# Designing a nanobody against a PTS EIIB domain

The target was a PTS EIIB type-2 domain-containing protein.

Target sequence: MRVLVSCANGSGTSLMMMRTAQKALEGLGFEITNIHHCSISEGKNTARNYDVVYTPTTFTDMFKDAAARGVEVIGIKNPMSAKEIAEATEKSSLPERFLNK

Starting nanobody, numbered sequentially along the chain: EVQVVESGGGLVQPGGSLRLSCAASGFTVSFSELQIGWYRQAPGNQHERVAIIFKAGGAHYPDSVKGRFTISRDNAKNTGYLQMNSLKSEDTAVYYCATTYLNDYNTFIKYWGQGTQVTVSS

The two are predicted to dock like this:
Amino acid sequence: MRVLVSCANGSGTSLMMMRTAQKALEGLGFEITNIHHCSISEGKNTARNYDVVYTPTTFTDMFKDAAARGVEVIGIKNPMSAKEIAEATEKSSLPERFLNK
Amino acid sequence: EVQVVESGGGLVQPGGSLRLSCAASGFTVSFSELQIGWYRQAPGNQHERVAIIFKAGGAHYPDSVKGRFTISRDNAKNTGYLQMNSLKSEDTAVYYCATTYLNDYNTFIKYWGQGTQVTVSS
């Protein structure tokens, strides 16, 4: 599974959310083949190359074109919460798409 | 002390059925907070996940066992189950139960059982 984490500036918050998402996804049993963190600007241009984008809830609309191409877009309120990321991932299309292989 | 113990393995003919049990004890959280997974390993192969059930009850299976295997849980008995039907020789492996939960430090903790042998042979 190819994972993008995109926040406003691509700074420490995107790195922290990426580390938290990696822990949550591995805890849920997903295999991560590529994980990257970036700014929203970079994320909009590259999201189509990933299976899922984690981003703050305020930015999910920036990924509408990627969502139309089949990329799962998951909005997160607390980037440090493995619980929030895990629960949102469980409710997404990702378990059916990637845990049934 | 945390313990995860599998049981119910054995020798069965092709087309037969087995039910594996996963008894979990010694956790600092309720059994209802555990994610339960079943994995198998044949000699010379890597571990293969054959079933997972989330704490909310969502169950997922790879295509190799889908429709033949069913994961379930009985939270009152602190036990997970794997019902294996229509067994094939390719299902011969050691089967492992794994439990996963999120601790108070925002970290997923995983415990493995020691495994139970399943052999499908004429």

All structures and effects on binding were computed, not measured, with each outcome reflecting how a predicted interface was rated.

## Round 1: H60Y and F108W

The binder substitutions H60Y in CDR2 and F108W in CDR3 were together computed to be favorable. Y60 kept the histidine's contacts with target P95 and L99 and added E96 and N100. F108 had rested against target A24, G27 and A86; W108 also reached K23 and L28 and hydrogen-bonded to the K23 backbone, which a phenyl ring cannot do. Both larger rings probably covered the surface better, and both entered the working design.

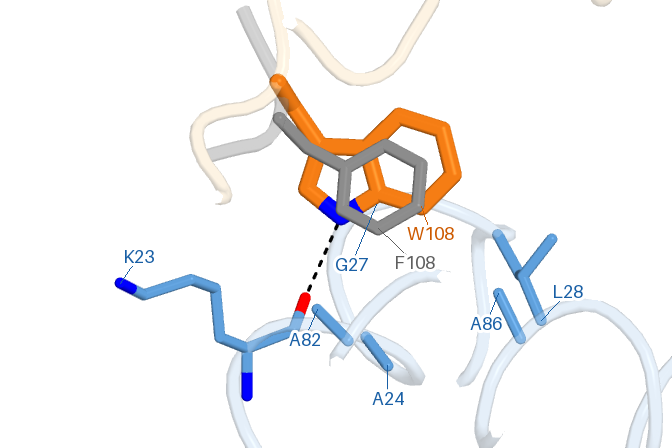
F108W beside target K23, A24, G27, L28 and A86, with the old side chain gray, the new one orange and target residues blue. Only one of the repeated predictions is pictured each time, with dashes for its possible hydrogen bonds; the description keeps to bonds found in a majority of the models.

## Round 2: F54L and A56F

Pairing F54L with A56F was computed to be favorable. L54 retained target L28, E90 and P95 but gave up L99. Where A56 had only grazed target E90, F56 lay against E87, E90 and K91, whose side chains offer a ring nonpolar carbon despite their charged tips. The binder backbone at 55 and 56 also gained hydrogen bonds to E90. Both substitutions were carried forward.

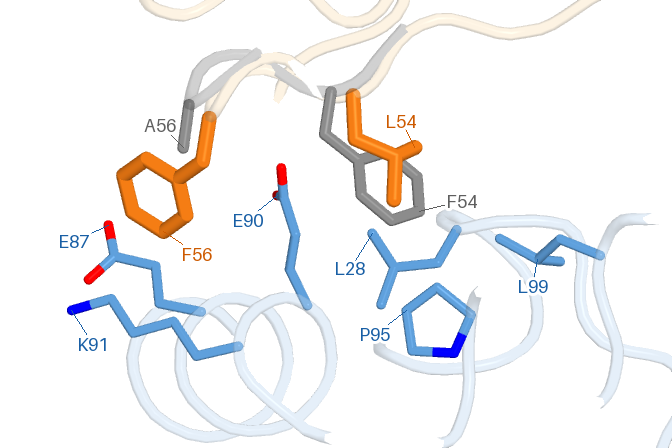
F54L and A56F with target L28, E87, E90, K91, P95 and L99.

## Round 3: L54F and F56L

The reversion L54F, made with F56L, was computed to be unfavorable. F54 recovered target L99, but L56 fell short of target E87, and binder K55 lost its backbone hydrogen bond to E90. The regained packing apparently did not make up for these losses, and the working design stayed as it was.

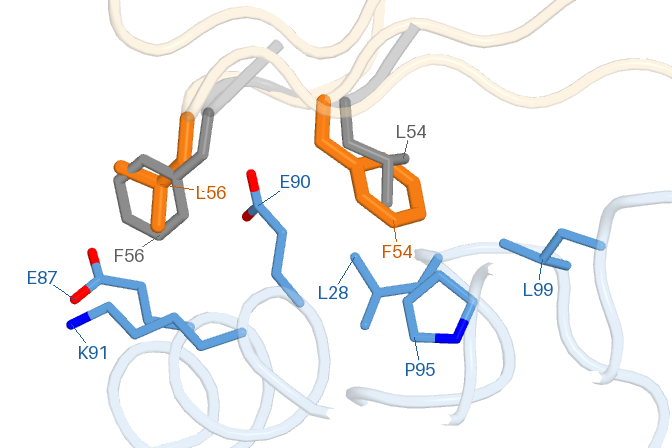
L54F and F56L among target L28, E87, E90, K91, P95 and L99.

## Round 4: L54V and K55H

Together, L54V and K55H were computed to be strongly unfavorable. The shorter valine kept target E90 but lost L28 and P95. K55 had packed against target E87 and formed a salt bridge with it, whereas the mostly neutral histidine kept only the backbone bond to E90. Either loss could have mattered, and neither substitution was kept.

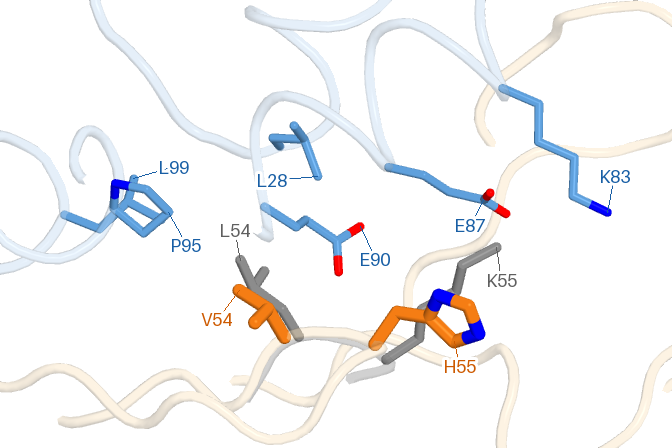
K55H and L54V near target L28, K83, E87, E90 and P95.

## Round 5: F56Y and N106S

The computed effect of F56Y with N106S was unfavorable. Y56 made the same contacts as phenylalanine. Binder N106 had touched target A82 and hydrogen-bonded to the backbone of M80 and A82, and serine did neither. Its shorter reach was a plausible cause, although binder L54 also slipped off target L28. The pair was dropped.

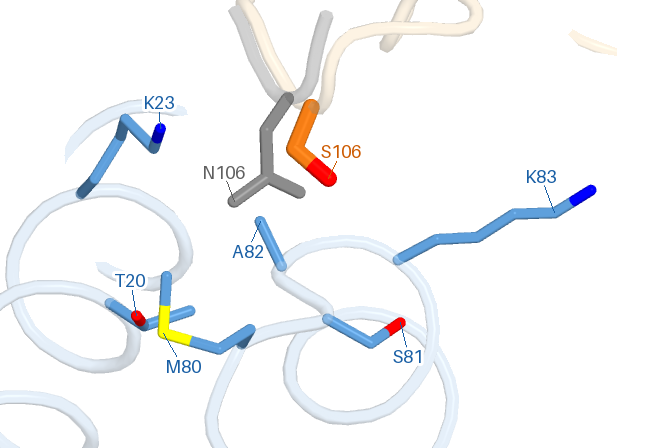
N106S beside target K23, M80, S81 and A82.

## Round 6: Y60P and Y61G

Y60P combined with Y61G was computed to be highly unfavorable and was discarded. Of the target patch under Y60 (P95, E96, L99 and N100), proline retained only L99. G61 lacked the backbone hydrogen bond to target N100, and binder R49 lost its bond to the L99 backbone. A rigid proline next to a flexible glycine may also have distorted this stretch of the binder.

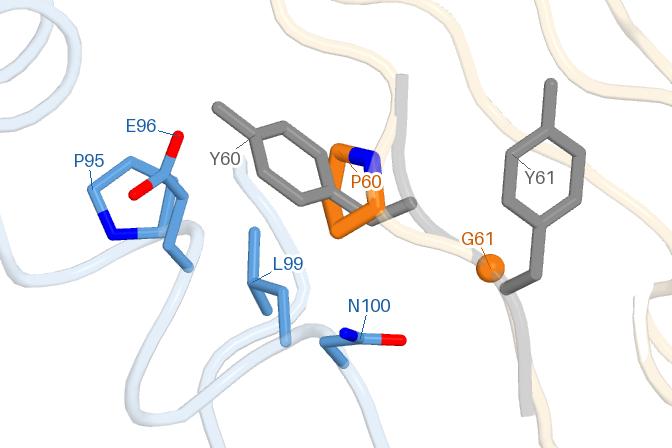
Y60P and Y61G opposite target P95, E96, L99 and N100.

## Round 7: K55L and F56L

Two leucines, K55L and F56L, were computed to be strongly unfavorable. Both positions kept their backbone bonds to target E90, but neither packed against E87 any longer, and the salt bridge disappeared with the lysine's charge. Binder N106 and W108 also lost contacts with target K23. Leaving E87 without a partner probably contributed, and the working design was unchanged.

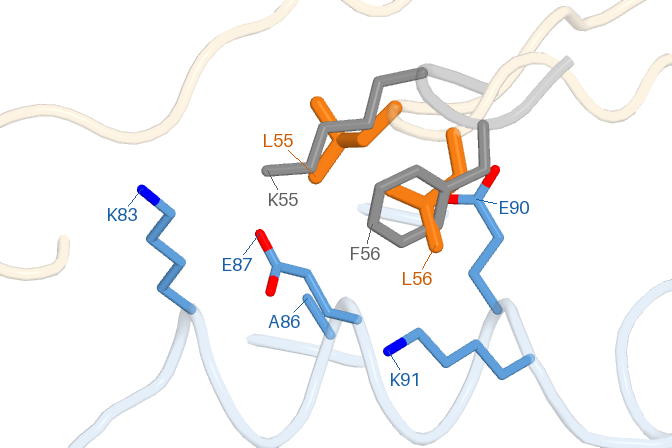
F56L and K55L with target K83, A86, E87, E90 and K91.

## Round 8: Y60S and W108N

For Y60S with W108N, the computed outcome was highly unfavorable. S60 hydrogen-bonded to the backbone of target L99, and N108 to that of K23. Yet of all the packing the two rings had supplied, only the L99 contact survived. Hydrogen bonds from small polar side chains seemed a poor exchange for broad aromatic coverage, and both rings were retained.

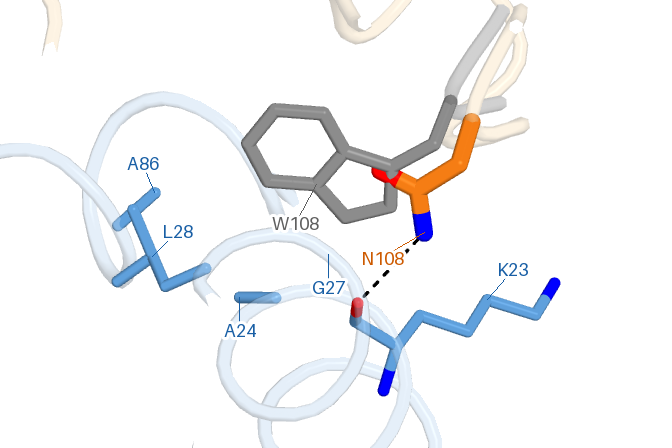
W108N against target K23, A24, G27, L28 and A86.

## Round 9: L54Y and F56V

L54Y and F56V were jointly computed to be very unfavorable and were not adopted. Y54 preserved the leucine's contacts and added a hydrogen bond to the backbone of target L28. V56, however, lost target E87 and K91 and scarcely reached E90, whose bonds to the binder backbone at 55 and 56 vanished. The short, branched valine likely could not support the loop as the ring had.

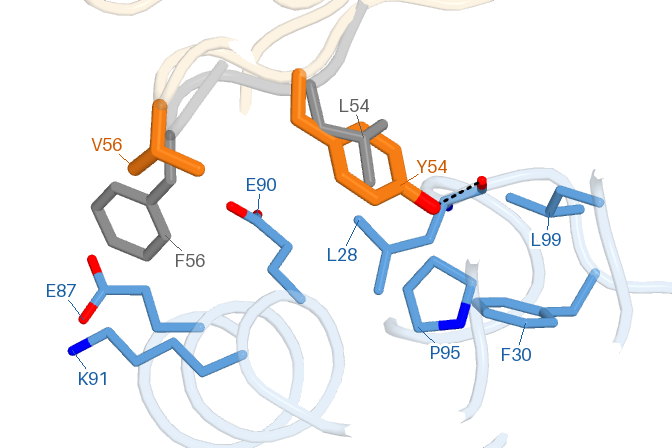
L54Y and F56V amid target L28, E87, E90, K91 and P95.

## Round 10: I52T and F56L

I52T with F56L was computed to be about neutral, leaving the working design in place. I52 had only brushed target L28, and T52 made no lasting contact. L56 kept target E90 and K91 but lost E87. Binder K55 lost its backbone bond to E90, while binder E33 gained a possibly compensating salt bridge to target K83. Leucine thus seemed tolerable at 56, hinting that its partner substitutions mattered in rounds 3 and 7.

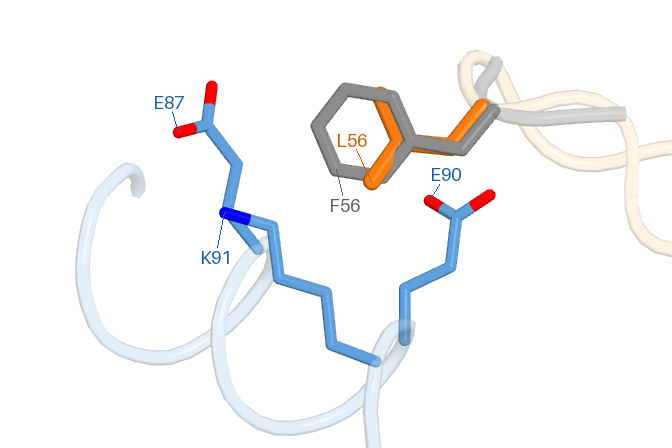
F56L beside target E87, E90 and K91.

## Round 11: E33D and G58R

Introducing E33D in CDR1 and G58R in CDR2 was computed to be strongly unfavorable. D33 lost a marginal contact with target K83. G58 had skimmed target E90, whereas R58 formed a salt bridge with E96; meanwhile binder L54 left target L28. These contacts did not readily explain so large an effect, though the loop may have needed glycine's flexibility. The pair was set aside.

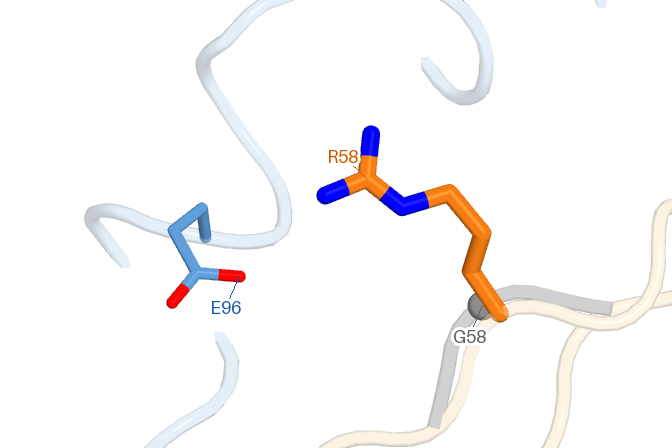
G58R with target E96.

## Round 12: E33W and W108Q

The combination of E33W and W108Q was computed to be highly unfavorable. W33 stayed at the fringe of target K83, as the glutamate had. Q108 touched only target G27, giving up the K23 backbone bond and the rest of the indole's packing. A peripheral tryptophan apparently could not replace one within the interface, and neither substitution went forward.

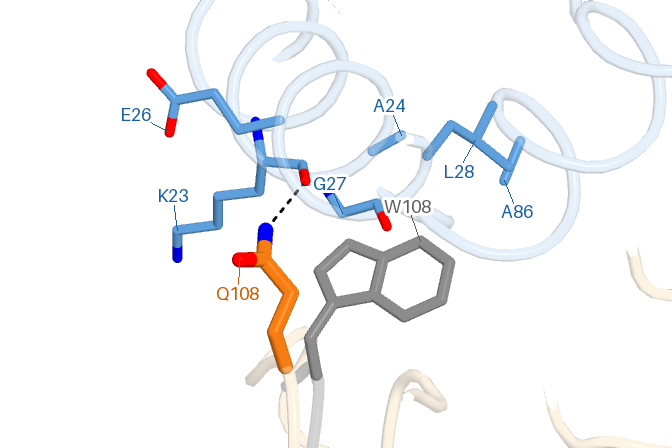
W108Q near target K23, A24, G27, L28 and A86.

## Round 13: L54H and W108D

L54H with W108D was computed to be very unfavorable and was rejected. H54 held the leucine's contacts and hydrogen-bonded to the backbone of target L28. D108 kept just a glancing contact with target K23, and binder Q35 and K55 lost their hydrogen bonds to target G27 and E90, respectively. A small carboxylate was probably ill suited to the largely nonpolar patch that tryptophan had covered.

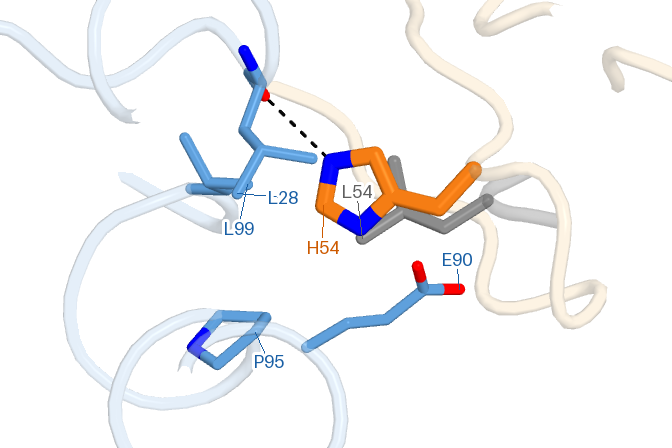
L54H among target L28, E90, P95 and L99.

## Round 14: L102F and N106S

In CDR3, L102F and N106S were computed to be strongly unfavorable. F102 added target A24 to the leucine's contacts with A82 and K83, but S106 lost the hydrogen bonds to target K23, M80 and A82. Binder W108 also stopped packing against target K23 and A86. The penalty exceeded that of round 5, which shared N106S, so the new ring may have disturbed its neighbors. Neither substitution was retained.

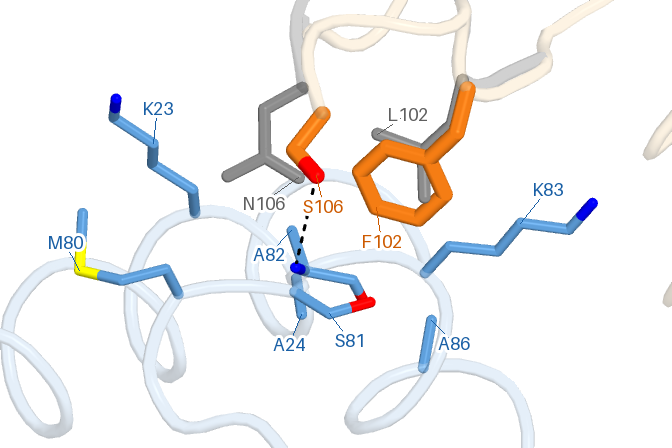
N106S and L102F with target K23, A24, M80, A82 and K83.

## Round 15: L54M and F56S

The result computed for L54M with F56S was unfavorable. M54 kept target L28 and E90 but lost P95. S56 hydrogen-bonded to target E90 without replacing the ring's packing along E87, E90 and K91, and binder K55 lost its backbone bond. Reduced coverage was again a likely cause, and the working design stood.

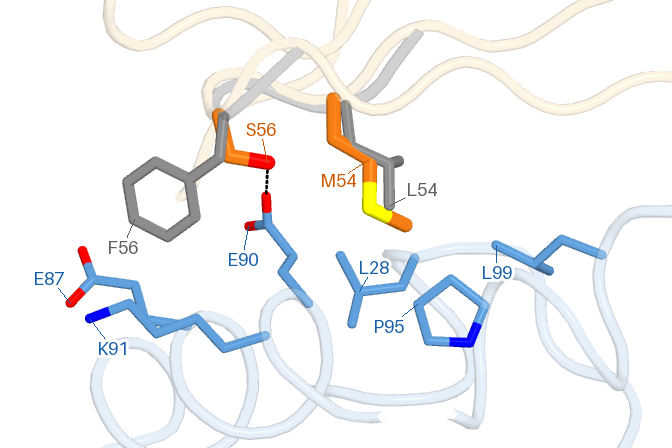
L54M and F56S facing target L28, E87, E90, K91 and P95.

## Round 16: K55R and Y60I

K55R and Y60I together were computed to be highly unfavorable. R55 preserved the salt bridge to target E87, but the binder backbone at 55 and 56 no longer bonded to E90. I60 lost target E96, while binder Q35 lost its bond to target G27 and L54 its contact with L28. Keeping charge and hydrophobicity seemed insufficient when shape changed, and the pair was dropped.

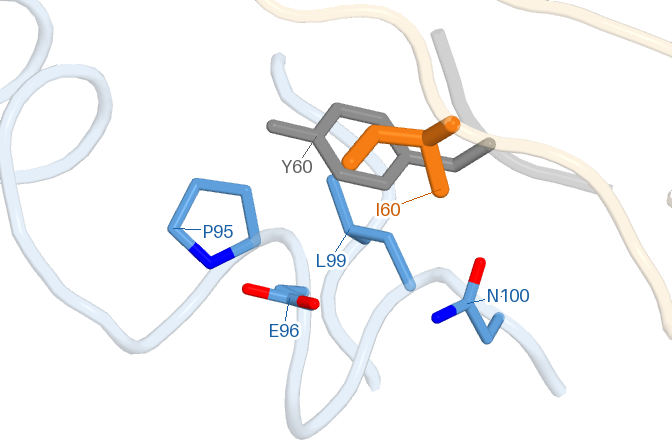
Y60I against target P95, E96, L99 and N100.

## Round 17: I52V and K55Y

Making I52V alongside K55Y was computed to be very unfavorable. V52 lost only a faint contact with target L28. Y55 kept the backbone bond to target E90 but lost both the packing and the salt bridge with E87, and binder Q35 lost its bond to target G27. As with histidine and leucine at 55, the missing charge plausibly contributed. The working design kept I52 and K55.

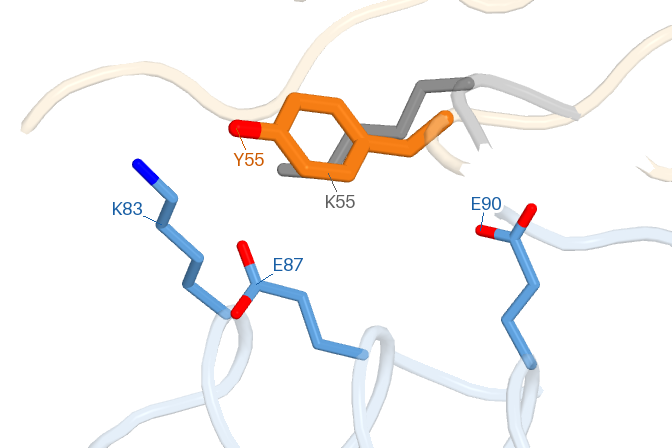
K55Y near target K83, E87 and E90.

## Round 18: F56R and G57R

Two arginines, F56R and G57R, were computed to be strongly unfavorable and were not kept. R56 formed a salt bridge with target E87 but sat close to the positive K91, and the bonds from the binder backbone at 55 and 56 to E90 were lost. G57 had lightly touched E90, whereas R57 found no stable partner. Charge repulsion and an altered loop shape could both have played a part.

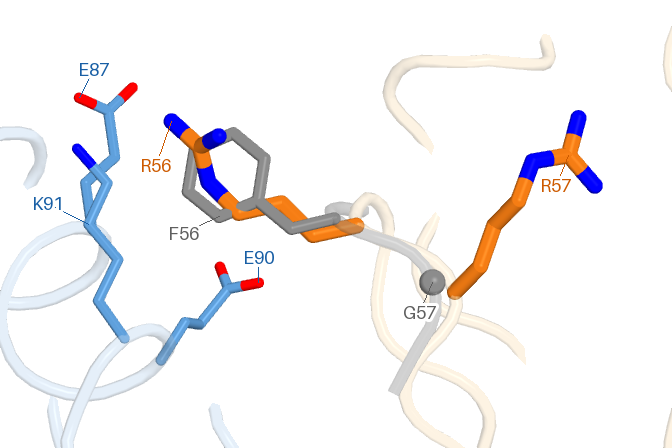
F56R and G57R beside target E87, E90 and K91.

## The final design

The best design was the working design from round 2, carrying F54L, A56F, H60Y and F108W. Its interface was confidently predicted and was computed to be far more favorable than that of the starting nanobody.

Final sequence: EVQVVESGGGLVQPGGSLRLSCAASGFTVSFSELQIGWYRQAPGNQHERVAIILKFGGAYYPDSVKGRFTISRDNAKNTGYLQMNSLKSEDTAVYYCATTYLNDYNTWIKYWGQGTQVTVSS

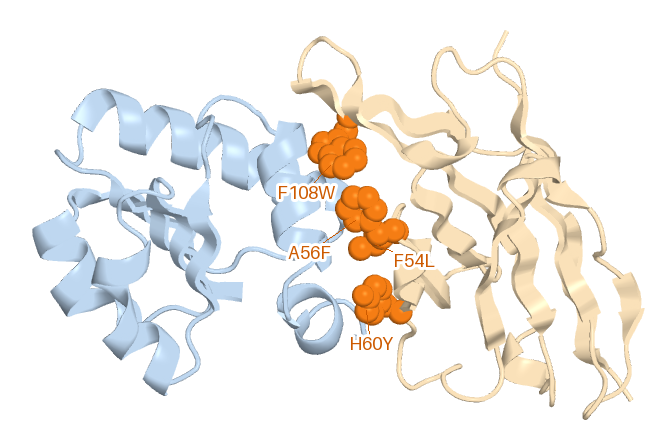
The whole final complex, with the target pale blue, the binder pale orange and the side chains that differ from the start as orange spheres.

## What this target wants from a binder

The predictions favored broad aromatic coverage at three binder positions: tryptophan at 108 over target K23, A24, G27, L28 and A86; tyrosine at 60 over P95, E96, L99 and N100; and phenylalanine at 56 along E87, E90 and K91, where leucine was tolerated in one pairing. They also favored leucine at 54 spanning target L28, E90 and P95, lysine at 55 paired with target E87, and asparagine at 106 reaching the target backbone at M80 and A82. Binder Q35, R49 and Y61 supplied further hydrogen bonds, and L102 lay against target A82 and K83.

Because substitutions came in pairs, each single-position preference remained an inference. The predictions generally disfavored designs with small or polar replacements for the three rings, any tested replacement of binder L54, K55 or N106, or arginine in place of the glycines at 57 or 58. An added hydrogen bond or salt bridge did not improve predicted binding in designs that also gave up established packing.